Student: This bacterial thioredoxin has a tryptophan right beside its active-site cysteines. How does a nanobody meet it?

The target sequence: MASPLIVTLTQQNFEQEVLKSSTPILVDFWATWCGPCKMIAPLLDELAQEYEGRVRIGKVDVDQESQLAVQYGVQAIPTLLLFKDGQVIGQLVGAKGKRDIQALMDRALS

The starting nanobody: QVQLQESGGGLVQAGGSLRLSCTTSGFTSNRYSISWFRQAPGEEREFVGAIDWSGSSTDYADSVKGRFTISRDNAKNTFYLQMNSLKTEDTAVYYCARLRWSGYMITIPVWGQGTQVTVSS

This is the structural model for those sequences.
Amino acid sequence: MASPLIVTLTQQNFEQEVLKSSTPILVDFWATWCGPCKMIAPLLDELAQEYEGRVRIGKVDVDQESQLAVQYGVQAIPTLLLFKDGQVIGQLVGAKGKRDIQALMDRALS
Amino acid sequence: QVQLQESGGGLVQAGGSLRLSCTTSGFTSNRYSISWFRQAPGEEREFVGAIDWSGSSTDYADSVKGRFTISRDNAKNTFYLQMNSLKTEDTAVYYCARLRWSGYMITIPVWGQGTQVTVSS
Repeated sequence: MASPLIVTLTQQNFEQEVLKSSTPILVDFWATWCGPCKMIAPLLDELAQEYEGRVRIGKVDVDQESQLAVQYGVQAIPTLLLFKDGQVIGQLVGAKGKRDIQALMDRALS
Repeated sequence: QVQLQESGGGLVQAGGSLRLSCTTSGFTSNRYSISWFRQAPGEEREFVGAIDWSGSSTDYADSVKGRFTISRDNAKNTFYLQMNSLKTEDTAVYYCARLRWSGYMITIPVWGQGTQVTVSS
């Protein structure tokens, strides 16, 4: 069960939830059949709680939202893109540890 | 450029069997696996099973273990999904995909049209 703090992102809400967000947001591109994506999902649940109010977390299912994956050049999953003020300011490709994901999210706070 | 073509779908009664084929072209590396997926209308795409590049290691979703078998015909660049003891819940469009797995990531496949399997009660 995904954390209620994590935003489900679709083609329809991406502009409002990500591009026009006043709060930085980490966007996880994933799929239900992706083992490495499942490895980091619990870490994202923890981090959503730890960064509540400072950096949001959202998820894009690449099977449902293929145009978003294409638009941002996502060719492998999981891919984490960090958005601040409507622009990508960092990324991680592949399943990484909590420390690496924290370091990425902290870029939005400096 | 890798081209994958699924075929062999059709209508079958529950308890019956069907064999799907996945014919590959342009396969350029023995580091990939061939994986079968399925998607029923309104449902998310679901992993069914995979066979590694050598043909010696297979993996299956729990819902199909013991009923489905993946195999490879080395001479024909063709992979098969043998589906036995079919159930109505197996009704779906079936896709084969080439995946490159690492411990860290999976490349996003380009999905084809698939082949429809309809299991009637």

Tutor: Every structure and outcome here is computed, with a model's assessment of the interface standing in for any experiment. Numbering runs sequentially along each chain, without an antibody scheme.

That tryptophan is the target's W33, surrounded by the nanobody's framework residues F37 and W111 and by I106 and P109 of its CDR3 loop. In that loop, Y104, I106 and I108 form backbone hydrogen bonds with the target's A95, I77 and Q75, respectively. The target's D63 makes a salt bridge with the binder's R45 and a hydrogen bond with its W111.

Student: The first trial changes the nanobody's I to W at position 106. What happens?

Tutor: It is predicted to impair binding. Like isoleucine, tryptophan lies against the target's W33, C34 and P36 and keeps the backbone bond to I77, but the framework loses its salt bridge and hydrogen bond to target D63. The bulky ring may shift how the nanobody sits.

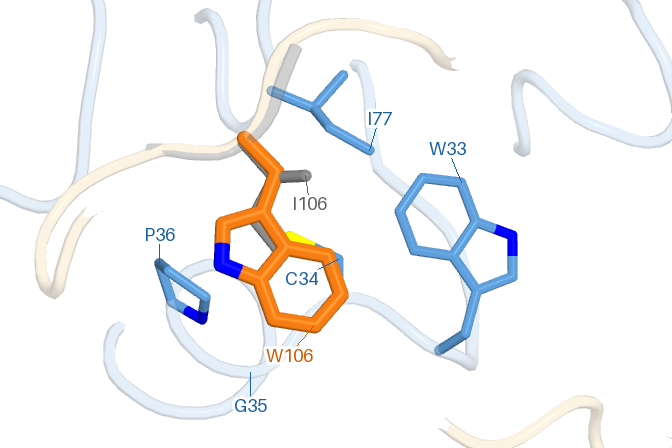
I to W at position 106, with the old side chain gray, the new one orange, and target residues including W33, C34 and P36 blue. These views use one predicted model apiece and draw its polar contacts as dashes; the text counts only contacts that most of the models share.

Student: What about I to F at position 108?

Tutor: That design is far less likely to bind, by the model. Isoleucine nestles among the target's V62, V74, Q75, A76 and I77. With phenylalanine, the nanobody cannot be placed reliably, which suggests that this largely nonpolar hollow has no room for a rigid ring.

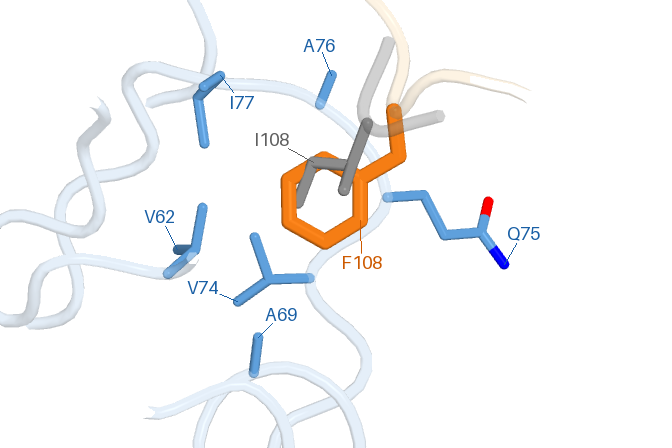
I to F at position 108, among target residues V62, V74 and I77.

Student: And S to L at position 102?

Tutor: It comes out ahead in the prediction and becomes the parent sequence, the best so far, on which further mutations are made. This CDR3 serine only grazes the target's P36, and leucine has no stable target contact. The binder's I108 even loses touch with target I77, and its W111 loses the bond to target D63, so the contacts don't explain the gain.

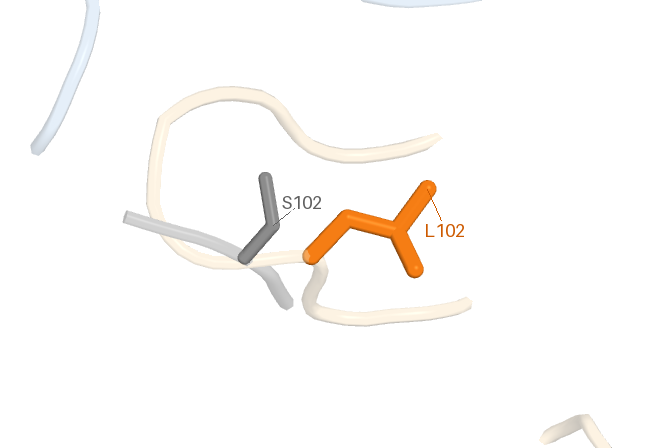
S to L at position 102, with no target residue near enough to draw.

Student: Suppose M to S at position 105, T to Y at position 107 and P to L at position 109 come together?

Tutor: The modelled interface deteriorates sharply. Methionine rests on the target's A76 and G94, whereas serine merely brushes the surface. Tyrosine makes fuller contact with target Q75 and A76 than threonine does, but leucine gives up proline's contact with W33. The binder's I108 also trades target V62 and Q75 packing for W33. Lost nonpolar packing is a plausible cause, though no single mutation can be blamed.

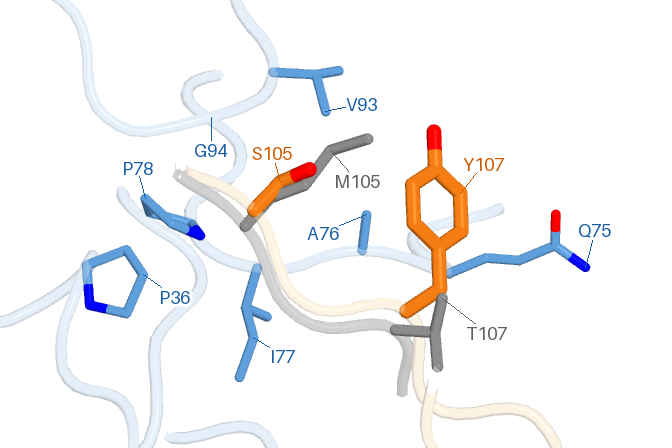
M to S at position 105 and T to Y at position 107, near target residues Q75, A76 and G94.

Student: What does P to V at position 109 do alone?

Tutor: It is predicted to diminish binding greatly. Proline leans on the target's W33, and with valine no dependable arrangement emerges. Both are small and nonpolar, so proline's ring shape or its restraint of the backbone probably matters.

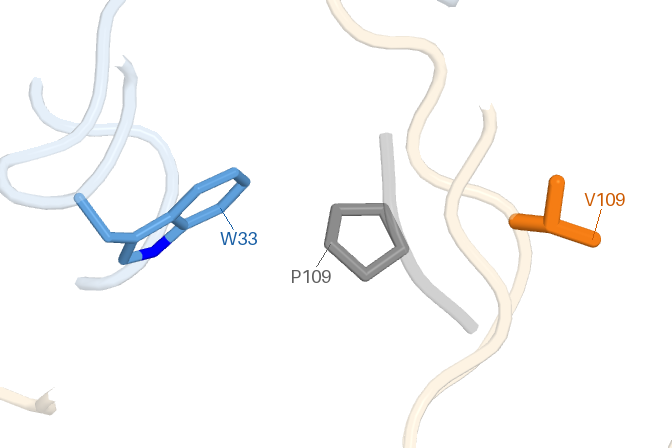
P to V at position 109, laid onto the earlier design's pose beside target residue W33.

Student: How about D to S at position 52, Y to T at position 104 and I to V at position 106?

Tutor: Together they are predicted to improve binding, and all enter the parent sequence. Position 52, in CDR2, has no lasting target contact either way. Threonine keeps the backbone bond to target A95 and packs there instead of on G94. Valine retains target W33, C34 and the bond to I77, while its packing moves from P36 to I77. The binder's W101 now reaches target W33, although its R45 loses the salt bridge. Smaller side chains may let the loop settle better, but their separate effects are unknown.

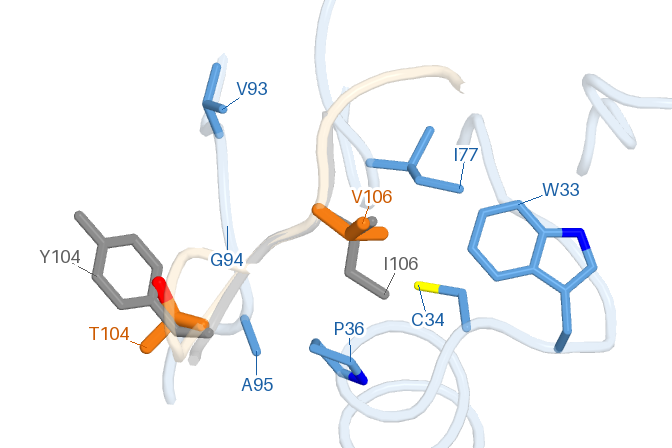
I to V at position 106 and Y to T at position 104, with target residues W33, I77 and A95.

Student: What follows from T to D at position 104?

Tutor: The prediction is about level, so threonine stays. Aspartate preserves the backbone bond and contact with target A95, and adds contact with G94 and a salt bridge to K96. A surface charge pair may barely repay the cost of displacing water.

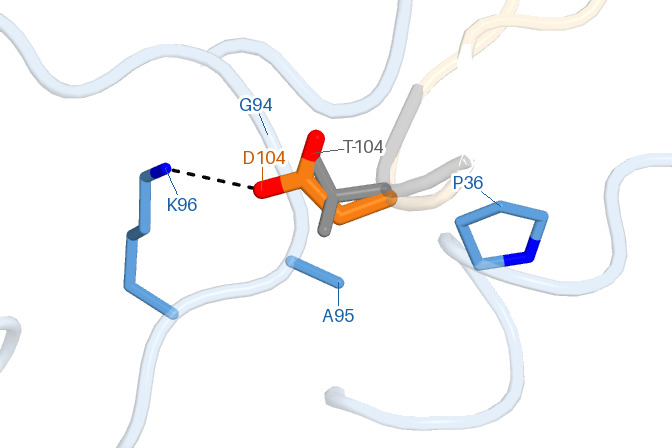
T to D at position 104, beside target residues G94, A95 and K96.

Student: And I to L at position 108?

Tutor: Predicted binding hardly changes, and isoleucine is kept. Leucine holds the same packing against target V62, V74 and Q75 and the backbone bond to Q75, and also touches I77. The hollow seems to accept either aliphatic shape of this size.

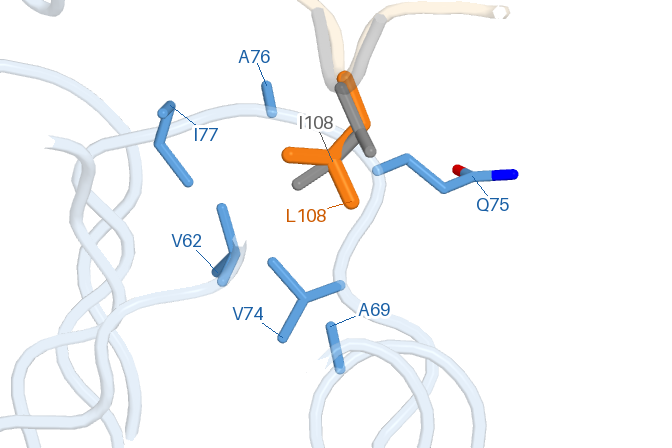
I to L at position 108, among target residues V62, V74, Q75 and I77.

Student: What about G to P at position 103?

Tutor: The design is more likely to bind, by the model, and proline joins the parent sequence. Either residue only skims the target's P36, but the binder's M105 gains contact with target G94. Replacing flexible glycine with proline may steady CDR3 in a suitable shape.

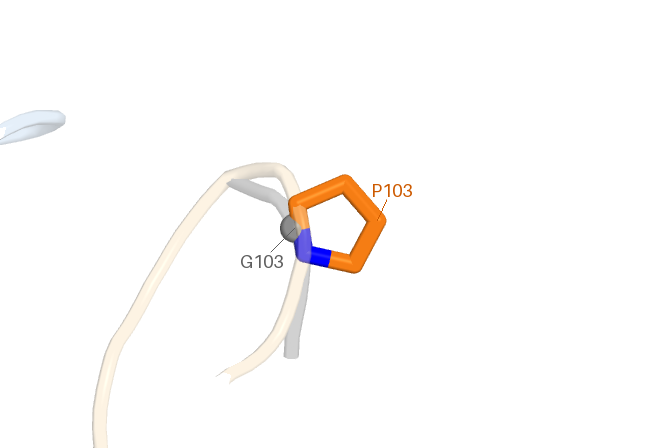
G to P at position 103, with no target residue within drawing range.

Student: Take I to L at position 34, L to N at position 102 and T to Y at position 104. How do they fare?

Tutor: They come out behind in the prediction. The binder's position 34, in CDR1, stays off the target, asparagine lightly touches target P36, and tyrosine keeps the backbone bond to A95. Elsewhere, the binder's L99, M105 and V106 lose packing against target W33, A76 and I77, respectively, with V106 meeting target P36 instead. The loop appears to shift, but this trial can't tell us which mutation moves it.

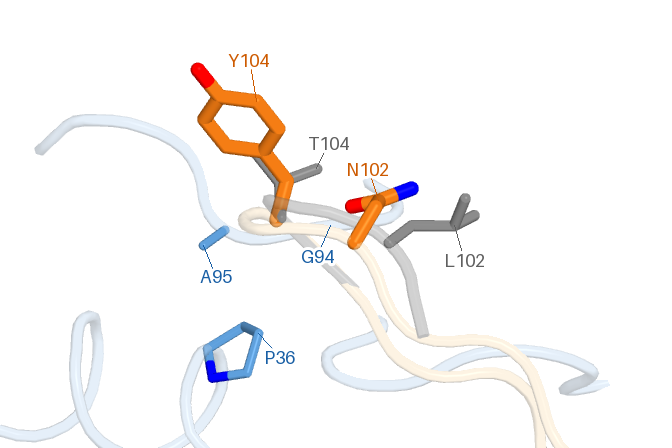
T to Y at position 104 and L to N at position 102, near target residues P36, G94 and A95.

Student: What if T to D at position 104 and I to L at position 108 accompany P to G at position 109?

Tutor: The modelled interface deteriorates. Aspartate and leucine maintain their backbone bonds, though leucine exchanges target V62 for A76 and I77. Glycine loses proline's contact with target W33. Since the other two mutations are each neutral in an earlier parent sequence, losing proline is the likeliest cause.

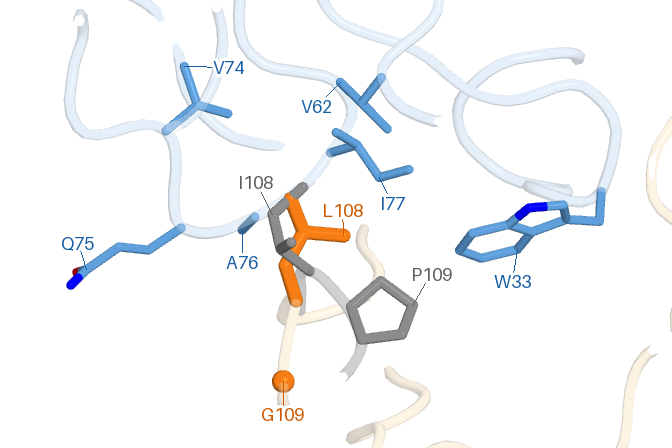
I to L at position 108 and P to G at position 109, with target residues W33, V62 and V74.

Student: And T to D at position 104, V to F at position 106 and T to P at position 107?

Tutor: That combination falls far behind in the prediction, with no trustworthy placement on the target. Phenylalanine may crowd valine's spot by target W33, C34 and I77. Threonine 107 scarcely meets target Q75 and A76, but proline there could distort the backbone between two hydrogen-bonded neighbours. These possibilities can't be separated here.

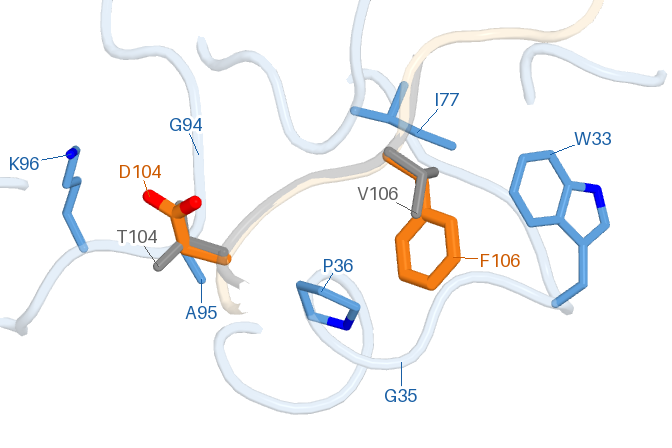
V to F at position 106 and T to D at position 104, near target residues W33, I77 and K96.

Student: What does V to Y at position 106 do by itself?

Tutor: It is predicted to impair binding severely. Tyrosine keeps target W33, C34 and the backbone bond to I77, but its packing moves from I77 to P36. The binder's W101 loses target W33, and its I108 loses target V74. As with tryptophan, a large ring here seems to disturb contacts around it.

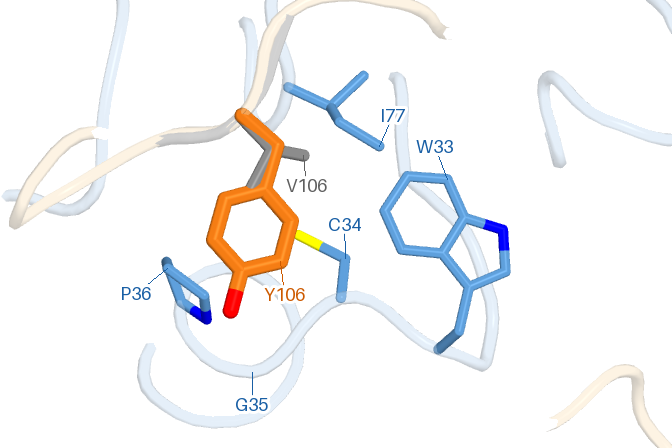
V to Y at position 106, beside target residues W33, C34, P36 and I77.

Student: How about M to S at position 105, V to W at position 106 and I to H at position 108?

Tutor: By the model, this design is much less likely to bind, and its position is too uncertain to read contacts from. In the parent sequence, methionine covers target A76, V93 and G94, valine sits by W33, and isoleucine fills the hollow at V62 and V74. Shortening the first, enlarging the second and making the third polar could each contribute.

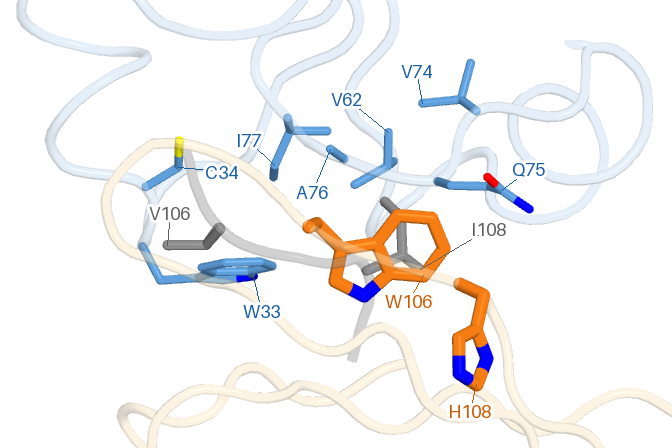
V to W at position 106 and I to H at position 108, with target residues W33, V62 and V74.

Student: And T to L at position 104, V to R at position 106 and I to S at position 108?

Tutor: They are predicted to diminish binding steeply, leaving no credible docked arrangement. Arginine would bring a long, charged chain to valine's nonpolar spot by target W33 and I77, and serine would underfill isoleucine's hollow. Leucine seems a less likely culprit, since threonine meets target A95 through its backbone, but that is inference.

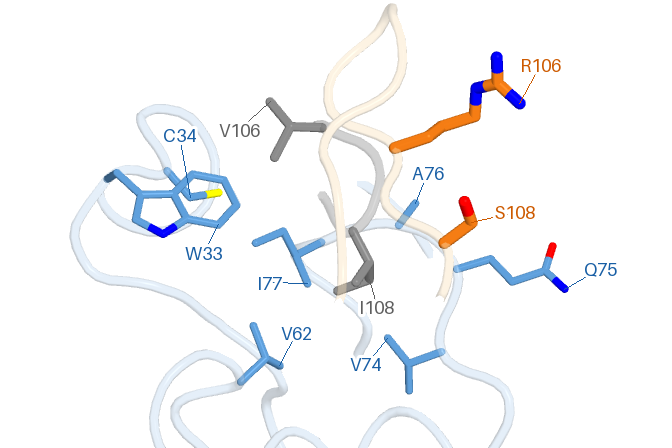
V to R at position 106 and I to S at position 108, among target residues W33, V74 and I77.

Student: What does T to D at position 104 do alone, now that the binder has P103?

Tutor: Predicted binding is much the same, and the parent sequence stands. The backbone bond to target A95 persists, and the added salt bridge to K96 again brings no clear benefit.

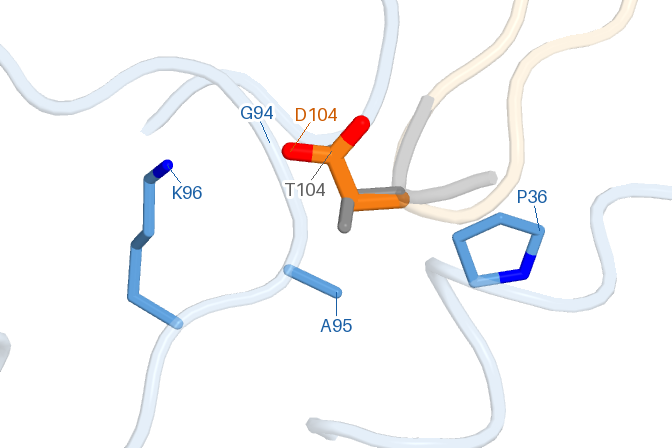
T to D at position 104, near target residues A95 and K96.

Student: And I to L at position 108 in this parent sequence?

Tutor: It comes out about even in the prediction and isn't adopted. Leucine again reproduces isoleucine's contacts and adds target I77, so an extra contact need not mean a better design.

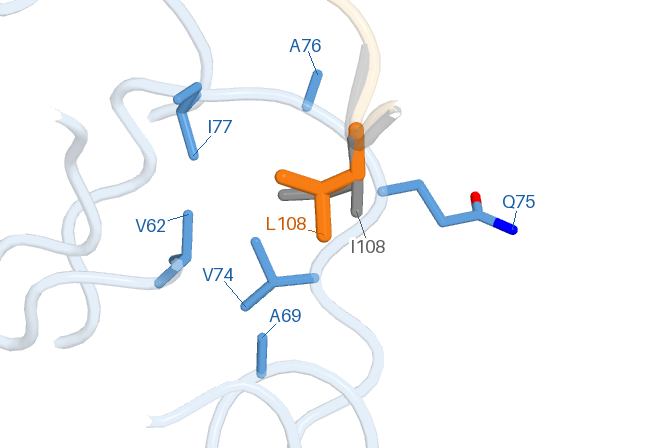
I to L at position 108, beside target residues V62, V74 and I77.

Student: What about T to Y at position 104?

Tutor: The modelled interface holds steady, so threonine remains. Both make the backbone bond to target A95, which needs no particular side chain. This suggests that the earlier setback involving this tyrosine stems from the binder's mutations at 34 or 102, or from the combination.

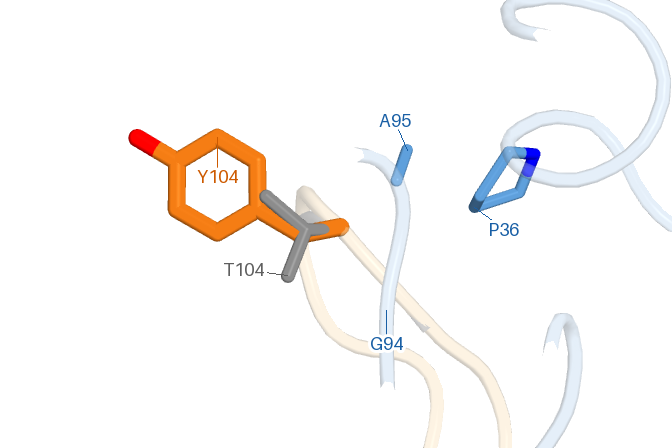
T to Y at position 104, with target residues P36, G94 and A95.

Student: Which design is best overall?

Tutor: The one carrying D to S at position 52, S to L at position 102, G to P at position 103, Y to T at position 104 and I to V at position 106. It comes out far ahead of the start in the prediction, with a confidently modelled interface.

Its sequence: QVQLQESGGGLVQAGGSLRLSCTTSGFTSNRYSISWFRQAPGEEREFVGAISWSGSSTDYADSVKGRFTISRDNAKNTFYLQMNSLKTEDTAVYYCARLRWLPTMVTIPVWGQGTQVTVSS

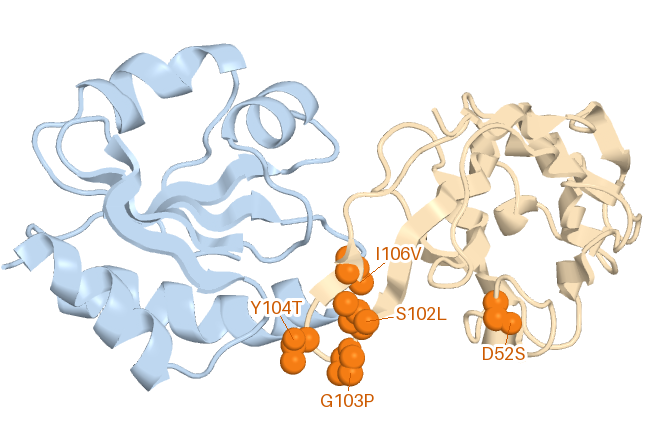
The whole final complex, with the target pale blue, the binder pale orange, and side chains that differ from the start as orange spheres.

Student: So what does this target want from a binder?

Tutor: The predictions favor a nonpolar cradle for the target's W33, built from the binder's F37, L99, W101, V106, P109 and W111. They also favor a CDR3 whose backbone at 104, 106 and 108 hydrogen-bonds to target A95, I77 and Q75.

In the binder, that means a compact aliphatic residue such as valine at 106, isoleucine or leucine at 108, and proline at 109. Methionine at 105 looks worth keeping, though it is never changed alone. Leucine at 102 and proline at 103 help with little or no target contact, perhaps by shaping the loop, while 104 accepts threonine, aspartate or tyrosine about equally.

The predictions argue against aromatic rings at 106 or 108 and against replacing P109. Charged or polar residues at 106 and 108 also look unfavorable, although that evidence comes only from combined mutations.